Designing a minibinder against a Rhodovibrio DUF6314 protein

The target is a DUF6314 domain-containing protein from Rhodovibrio, or possibly one domain of it. Its site consists of strands and neighbouring loops.

Target sequence: MPVYDLCAFFVGRWAIVREIEDRRAGVRHVMRGSGTFALPSGDPAGLLYDETVTWRPAGQEMTGTRRYRIANLAGARAEVLFDDGRPFHALDLSAGTCAVHHDCPPDVYDGLYRVLDTDRFTVRWAVTGPRKDSVLMTTFKREP

Starting binder, 64 residues: EEEEEEIVFDLDDDDDELKKFLEENDEKLLTAVLFMRSFPDYDFYDKNGKLVASVSDGKIRLYR

Predicted starting complex, target first:
Amino acid sequence: MPVYDLCAFFVGRWAIVREIEDRRAGVRHVMRGSGTFALPSGDPAGLLYDETVTWRPAGQEMTGTRRYRIANLAGARAEVLFDDGRPFHALDLSAGTCAVHHDCPPDVYDGLYRVLDTDRFTVRWAVTGPRKDSVLMTTFKREP
Amino acid sequence: EEEEEEIVFDLDDDDDELKKFLEENDEKLLTAVLFMRSFPDYDFYDKNGKLVASVSDGKIRLYR
């Protein structure tokens, strides 16, 4: 589904299920939690994405968090930054999908955004490198 | 108590050293850290809410 207003589409709270295939270690994990896109103090030029997930590696409950900045919002386009402001990838959902790419040499991160409807999107990352071979599939479902 | 110990590993160059360090110091964390290296960025907390590891910019930081 095309998205012409990223801000209106993303803003709010999303339930997350992330399925991870770690091909190098031969294991699979499922993380569950939430992600929130918010306007910081009414700044329309950017969103702050905060994620909190849990999973049980080796039987131990652990919590993971991360933060991205969604900067230079202009309609269907934005720049996704790490929390420290380093560039992560560009984003354009005007076609309802967007292939994205990030180099962290020698590793390569190839992603695909897919908007399924007004309340669901997925992001798939393929991570490859000398010591990495993983696929991460995250499903986002809007919470009421 | 006053100061958290931070130990930094390069995820590409220090993989064997990271594994050995975790095996010797916190084997339960080993599986979690090996998994977390699949993210370009992530903060990792134990069951008590204490920050135990952070991945960013091709490095992992372990906190004691």

All structures and shifts in binding here are computed, and none is confirmed by experiment. Each trial makes paired changes to the binder and is compared with the reference, the best design so far.

Does binding rise after F35N and S38F, both in helix 2? Prediction: no, it stays about flat. N35 hydrogen-bonds to the target's H29 but gives up packing on I20, M31 and W55. F38 trades a hydrogen bond to the target's S134 for packing that includes I20 and L136. Gains may offset losses, and the reference stands.

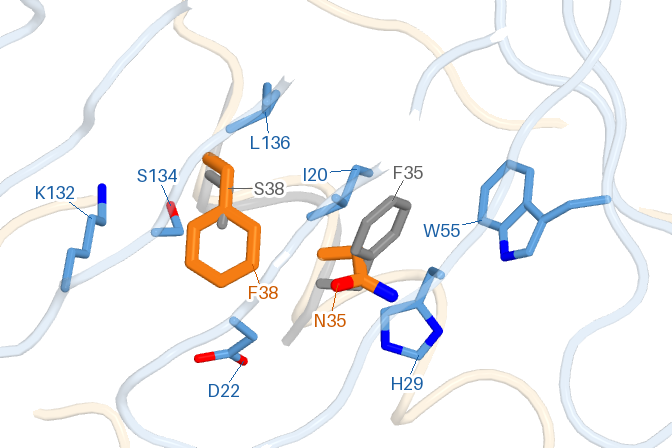
F35N and S38F near the target's I20, H29 and S134, with old side chains gray, new ones orange and target residues blue. Throughout, dashed lines are the polar contacts of just the one model drawn; the text follows the consensus of the predictions, so the two can differ.

Would binding suffer with A32P in helix 2 and Y42L in strand 2? Prediction: yes, it would. Y42 lies across the target's M31, V53 and G64 through R66 and hydrogen-bonds to E51, whereas leucine reaches only G64. P32 still touches the target's P57, but proline can strain a helix, so either change may be responsible.

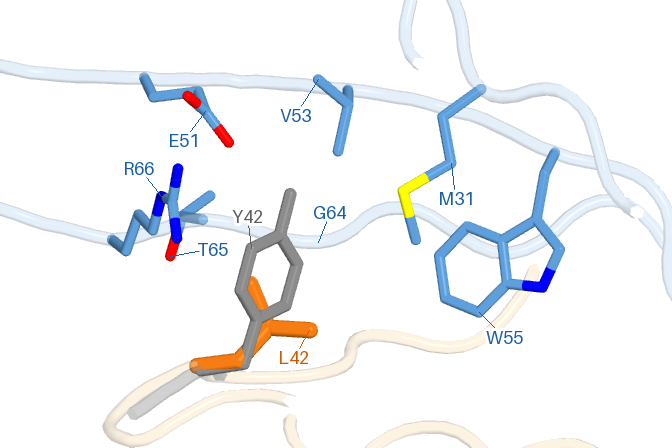
Y42L beside the target's E51, V53 and G64.

True or false: with S38L and, in strand 2, D43Y, the binder holds less tightly? Prediction: false, binding is roughly equal. L38 replaces the hydrogen bond to the target's S134 with packing and a backbone bond to Y109. Position 43 bonds to the target's T65 through its backbone, which either residue can supply. Neither change is kept.

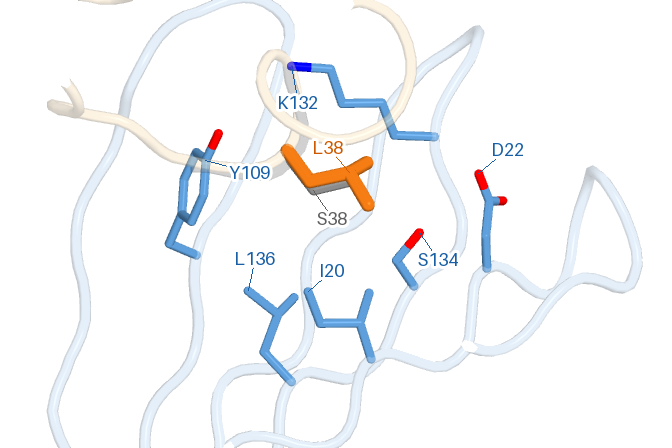
S38L near the target's Y109, K132 and S134.

Does binding rise after F35I and the loop change G58N? Prediction: yes, it rises. I35 keeps the target's I20 and H29 while releasing M31 and W55. Where glycine only grazed the target's C104, asparagine rests against it and hydrogen-bonds to D107 and K132. These bonds plausibly help, though the changes are not separated. Both enter the reference.

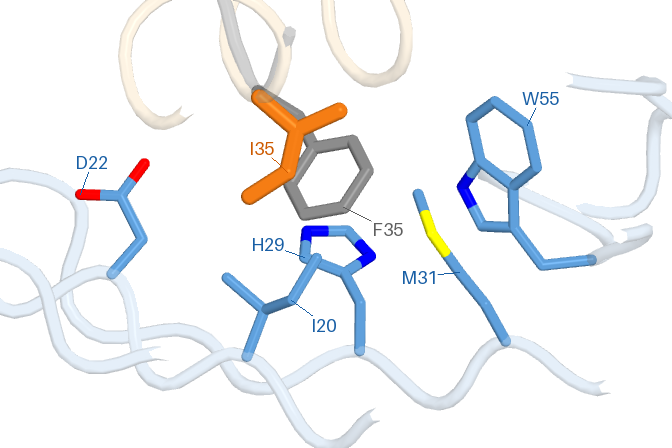
F35I among the target's I20, H29, M31 and W55.

Would the loop change F39Y, together with Y42W, cost binding? Prediction: yes, heavily. Y39 loses the target's I20 and M31, perhaps because a hydroxyl suits those greasy neighbours poorly. W42 lacks tyrosine's hydrogen bonds to the target's R18 and E51.

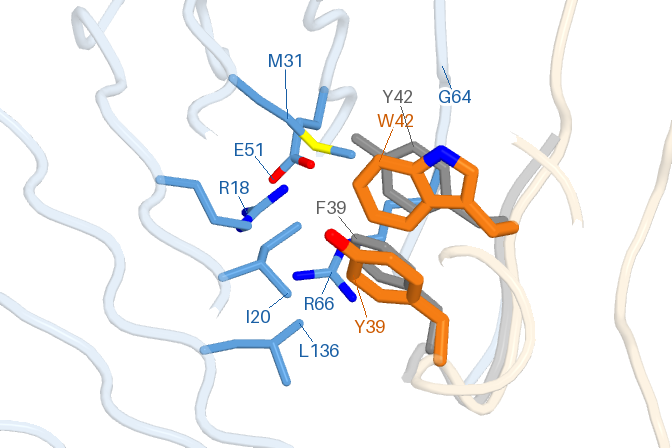
F39Y and Y42W near the target's R18, M31 and E51.

True or false: the loop changes L11I and F39M weaken binding? Prediction: true. Position 11 only brushes the target either way. M39 retains the target's M31 and L136 but loses R18 and I20, suggesting that a flexible chain covers this patch less well than a ring.

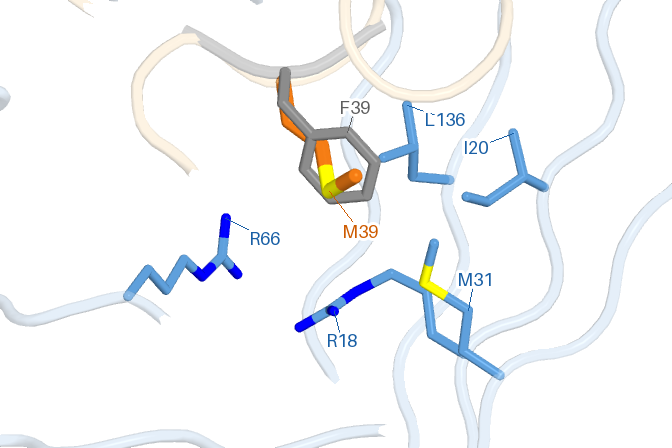
F39M beside the target's R18, I20, M31 and L136.

Does binding rise after F39R and, in strand 2, F44Y? Prediction: no, it falls sharply. Y44 rests on the target's W55 and G64 as phenylalanine does. R39 keeps packing only on the target's L136 and brings positive charge near R18 and R66, a likely source of repulsion.

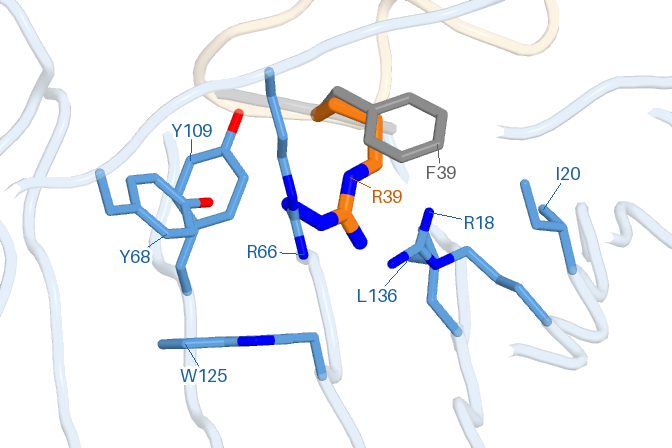
F39R near the target's R18, R66 and L136.

Would binding suffer with the loop change P40L and with Y42Q? Prediction: no, it would hold about steady. Leucine keeps proline's contacts with the target's F82, F88 and Y109 and adds H102 and C104. Q42 preserves a hydrogen bond to the target's E51 but loses R18 and V53. The effects may cancel, and the reference stays.

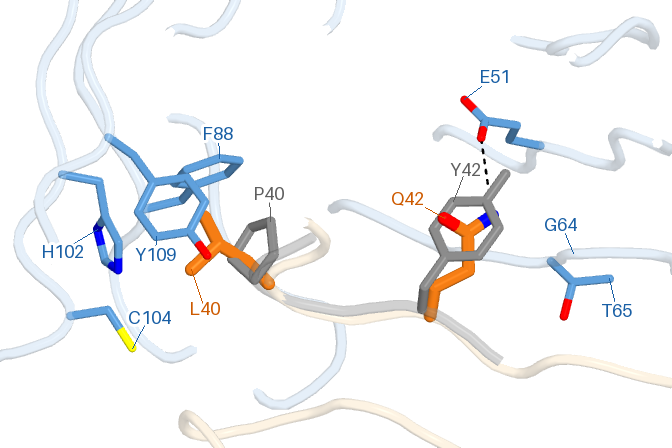
P40L and Y42Q with the target's F88, H102, C104 and E51.

True or false: I35W with Y45Q, in strand 2, loosens binding? Prediction: true. W35 adds contact with the target's W55, while Q45 keeps its backbone bond to T63 and swaps packing on T65 for a hydrogen bond. The binder's L29 and A32 lose the target's M62, so the bulky tryptophan may be displacing helix 2.

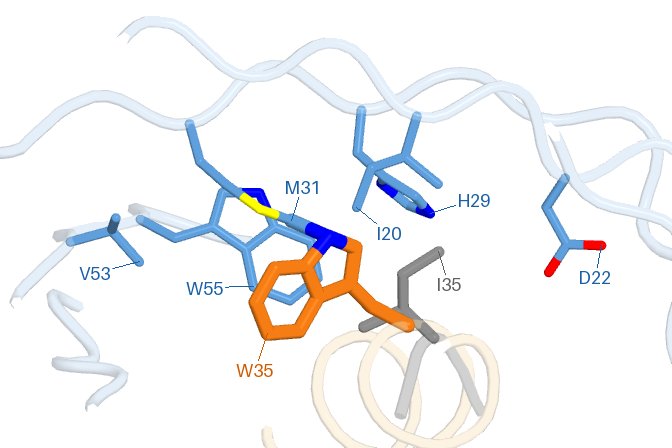
I35W among the target's I20, H29 and W55.

Does binding rise after R37H, in helix 2, and F39M? Prediction: no, it falls. H37 keeps a backbone bond to the target's K132 and is rid of the like charge near R24, but forfeits a salt bridge to D22. Methionine again covers less than phenylalanine, this time missing the target's I20 and M31.

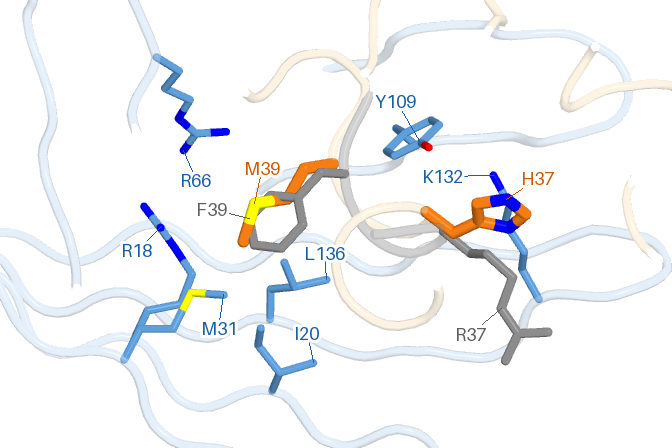
R37H and F39M near the target's K132, I20 and M31.

Would T31E in helix 2, combined with P40L, harm binding? Prediction: no, binding would improve. Threonine touches the target's P57, whereas glutamate hydrogen-bonds to H29 and the backbone of A58. L40 again extends to the target's H102 and C104, and the binder's M36 settles against W55 and M62. Better filling and new polar bonds may both contribute, and the pair joins the reference.

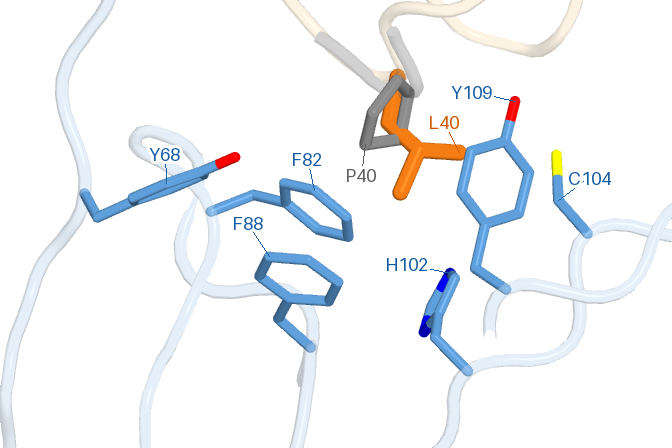
P40L among the target's F82, F88, H102, C104 and Y109.

True or false: A32F with Y42A binds less tightly than the reference? Prediction: true. F32 adds the target's M62 to its contacts with W55 and P57. Alanine, however, is too short for tyrosine's broad packing and cannot hydrogen-bond to the target's R18 or E51, which probably outweighs any gain.

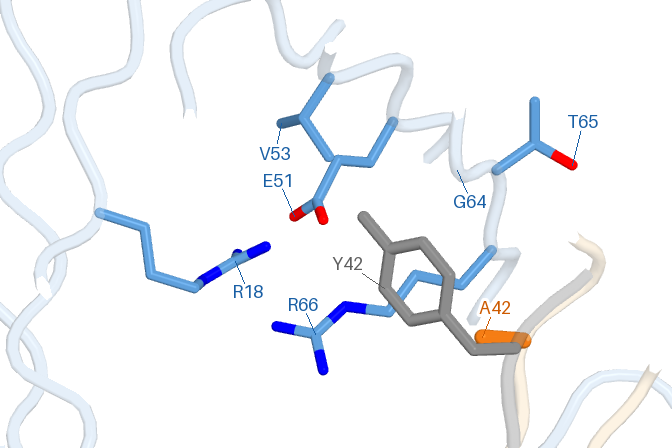
Y42A beside the target's R18, E51, V53 and R66.

Does binding rise after L40I and N58H? Prediction: no, it drops. Isoleucine branches closer to the backbone and no longer reaches the target's H102 or C104. H58 exchanges hydrogen bonds to the target's D107 and K132 for bonds to the backbone of C104 and P105. Either alteration could explain the drop.

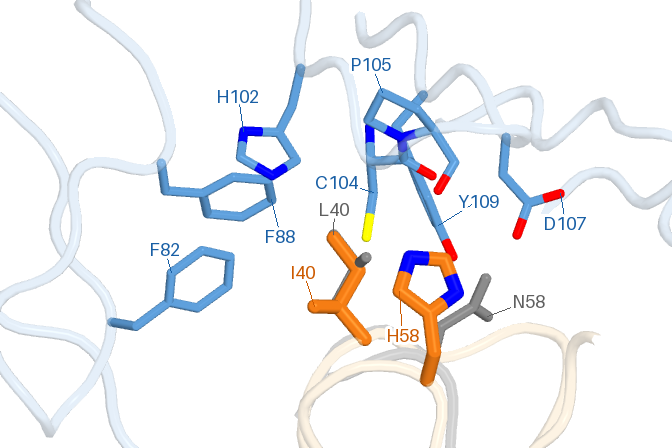
L40I and N58H near the target's H102, C104 and D107.

Would binding suffer with F39I and N58F? Prediction: yes, greatly. I39 loses the target's R18 and I20. F58 still lies against the target's C104 but has no polar group for D107 or K132, so both positions give something up.

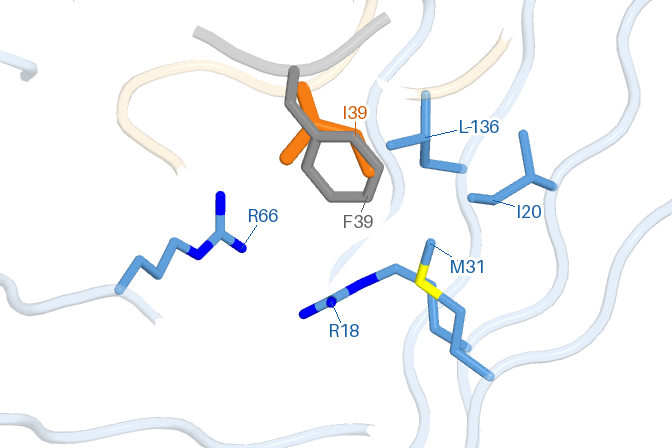
F39I beside the target's R18, I20, M31 and L136.

True or false: the loop change D13E, with Y45F, weakens binding? Prediction: false, it binds more tightly. Position 13 has no lasting target contact with either residue, and F45 keeps tyrosine's backbone bond to the target's T63 and its packing on T63 and T65. The binder's S38 gains a backbone bond to the target's Y109, but the contacts offer no clear explanation. Both changes enter the reference.

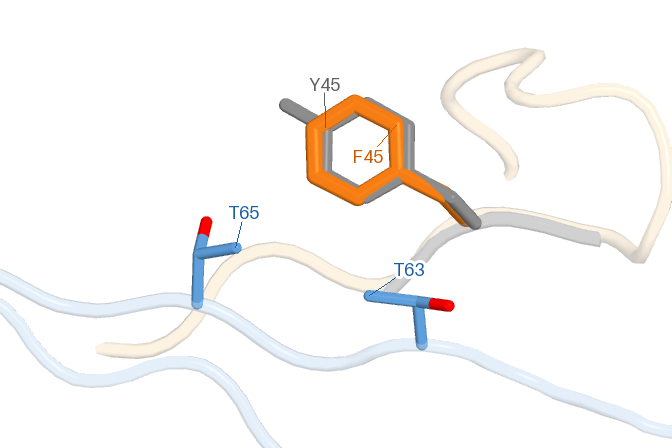
Y45F beside the target's T63 and T65.

Does binding rise after F44L and, in strand 3, S56K? Prediction: no, it stays about level. L44 keeps the target's W55 and adds M62, and lysine forms a salt bridge to D84 where serine had no steady partner. The binder's M36 loses the target's W55 and M62, perhaps cancelling these gains. The reference is unchanged.

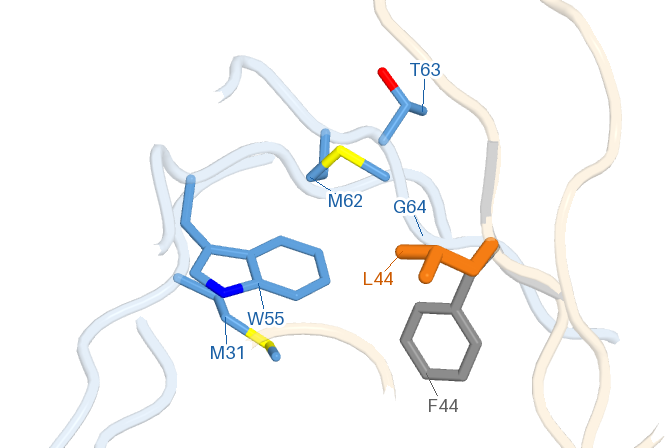
F44L near the target's W55 and M62.

Would F39P with F44L hurt binding? Prediction: yes, it would. Proline holds the target's I20 and L136 but loses R18 and M31, and L44 now only skims W55. Since F44L is tolerated alongside S56K, suspicion falls mainly on losing the ring at 39.

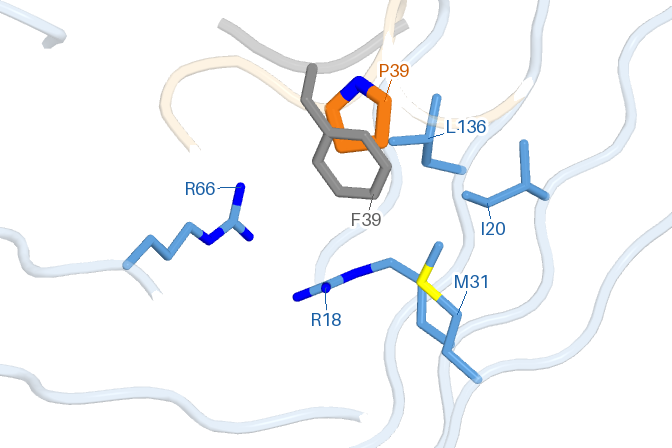
F39P beside the target's R18, I20, M31 and L136.

The best design overall carries D13E, T31E, F35I, P40L, Y45F and G58N. It is predicted to bind far better than the start, with a confidently modelled interface.

Final sequence: EEEEEEIVFDLDEDDDELKKFLEENDEKLLEAVLIMRSFLDYDFFDKNGKLVASVSDNKIRLYR

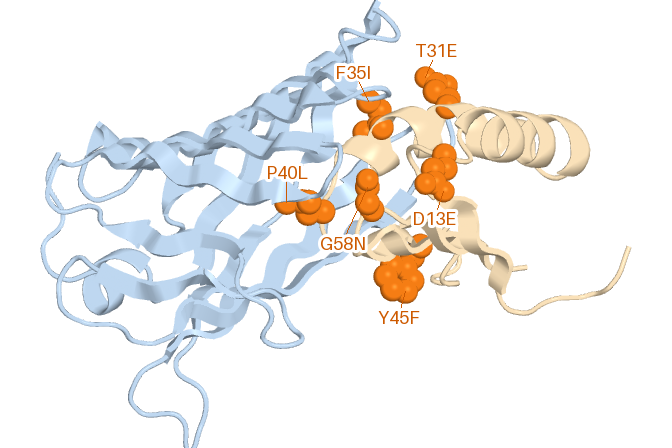
The final complex, with the target pale blue, the binder pale orange and side chains that differ from the start as orange spheres.

So what does this target want? Remembering that changes come in pairs, the predictions favor phenylalanine at binder position 39, covering the target's R18, I20, M31 and L136, and leucine at 40, reaching past F82, F88 and Y109 to H102 and C104. At 42 they favor tyrosine, which combines broad packing with hydrogen bonds to the target's R18 and E51; glutamine, which keeps the E51 bond, may be tolerable.

Around this core, they favor backbone pairing of binder residues 43 and 45 with the target's T65 and T63, phenylalanine at 45, and a hydrophobic residue at 44 against W55. Isoleucine suits binder position 35, glutamate at 31 can bond to the target's H29 and A58, and asparagine at 58 can engage D107 and K132.

The predictions argue against replacing the binder's F39, as every variant that does so fares worse, and against positive charge there beside the target's R18 and R66. They also discourage side chains at 42 and 58 that abandon those hydrogen bonds, and extra bulk at 35.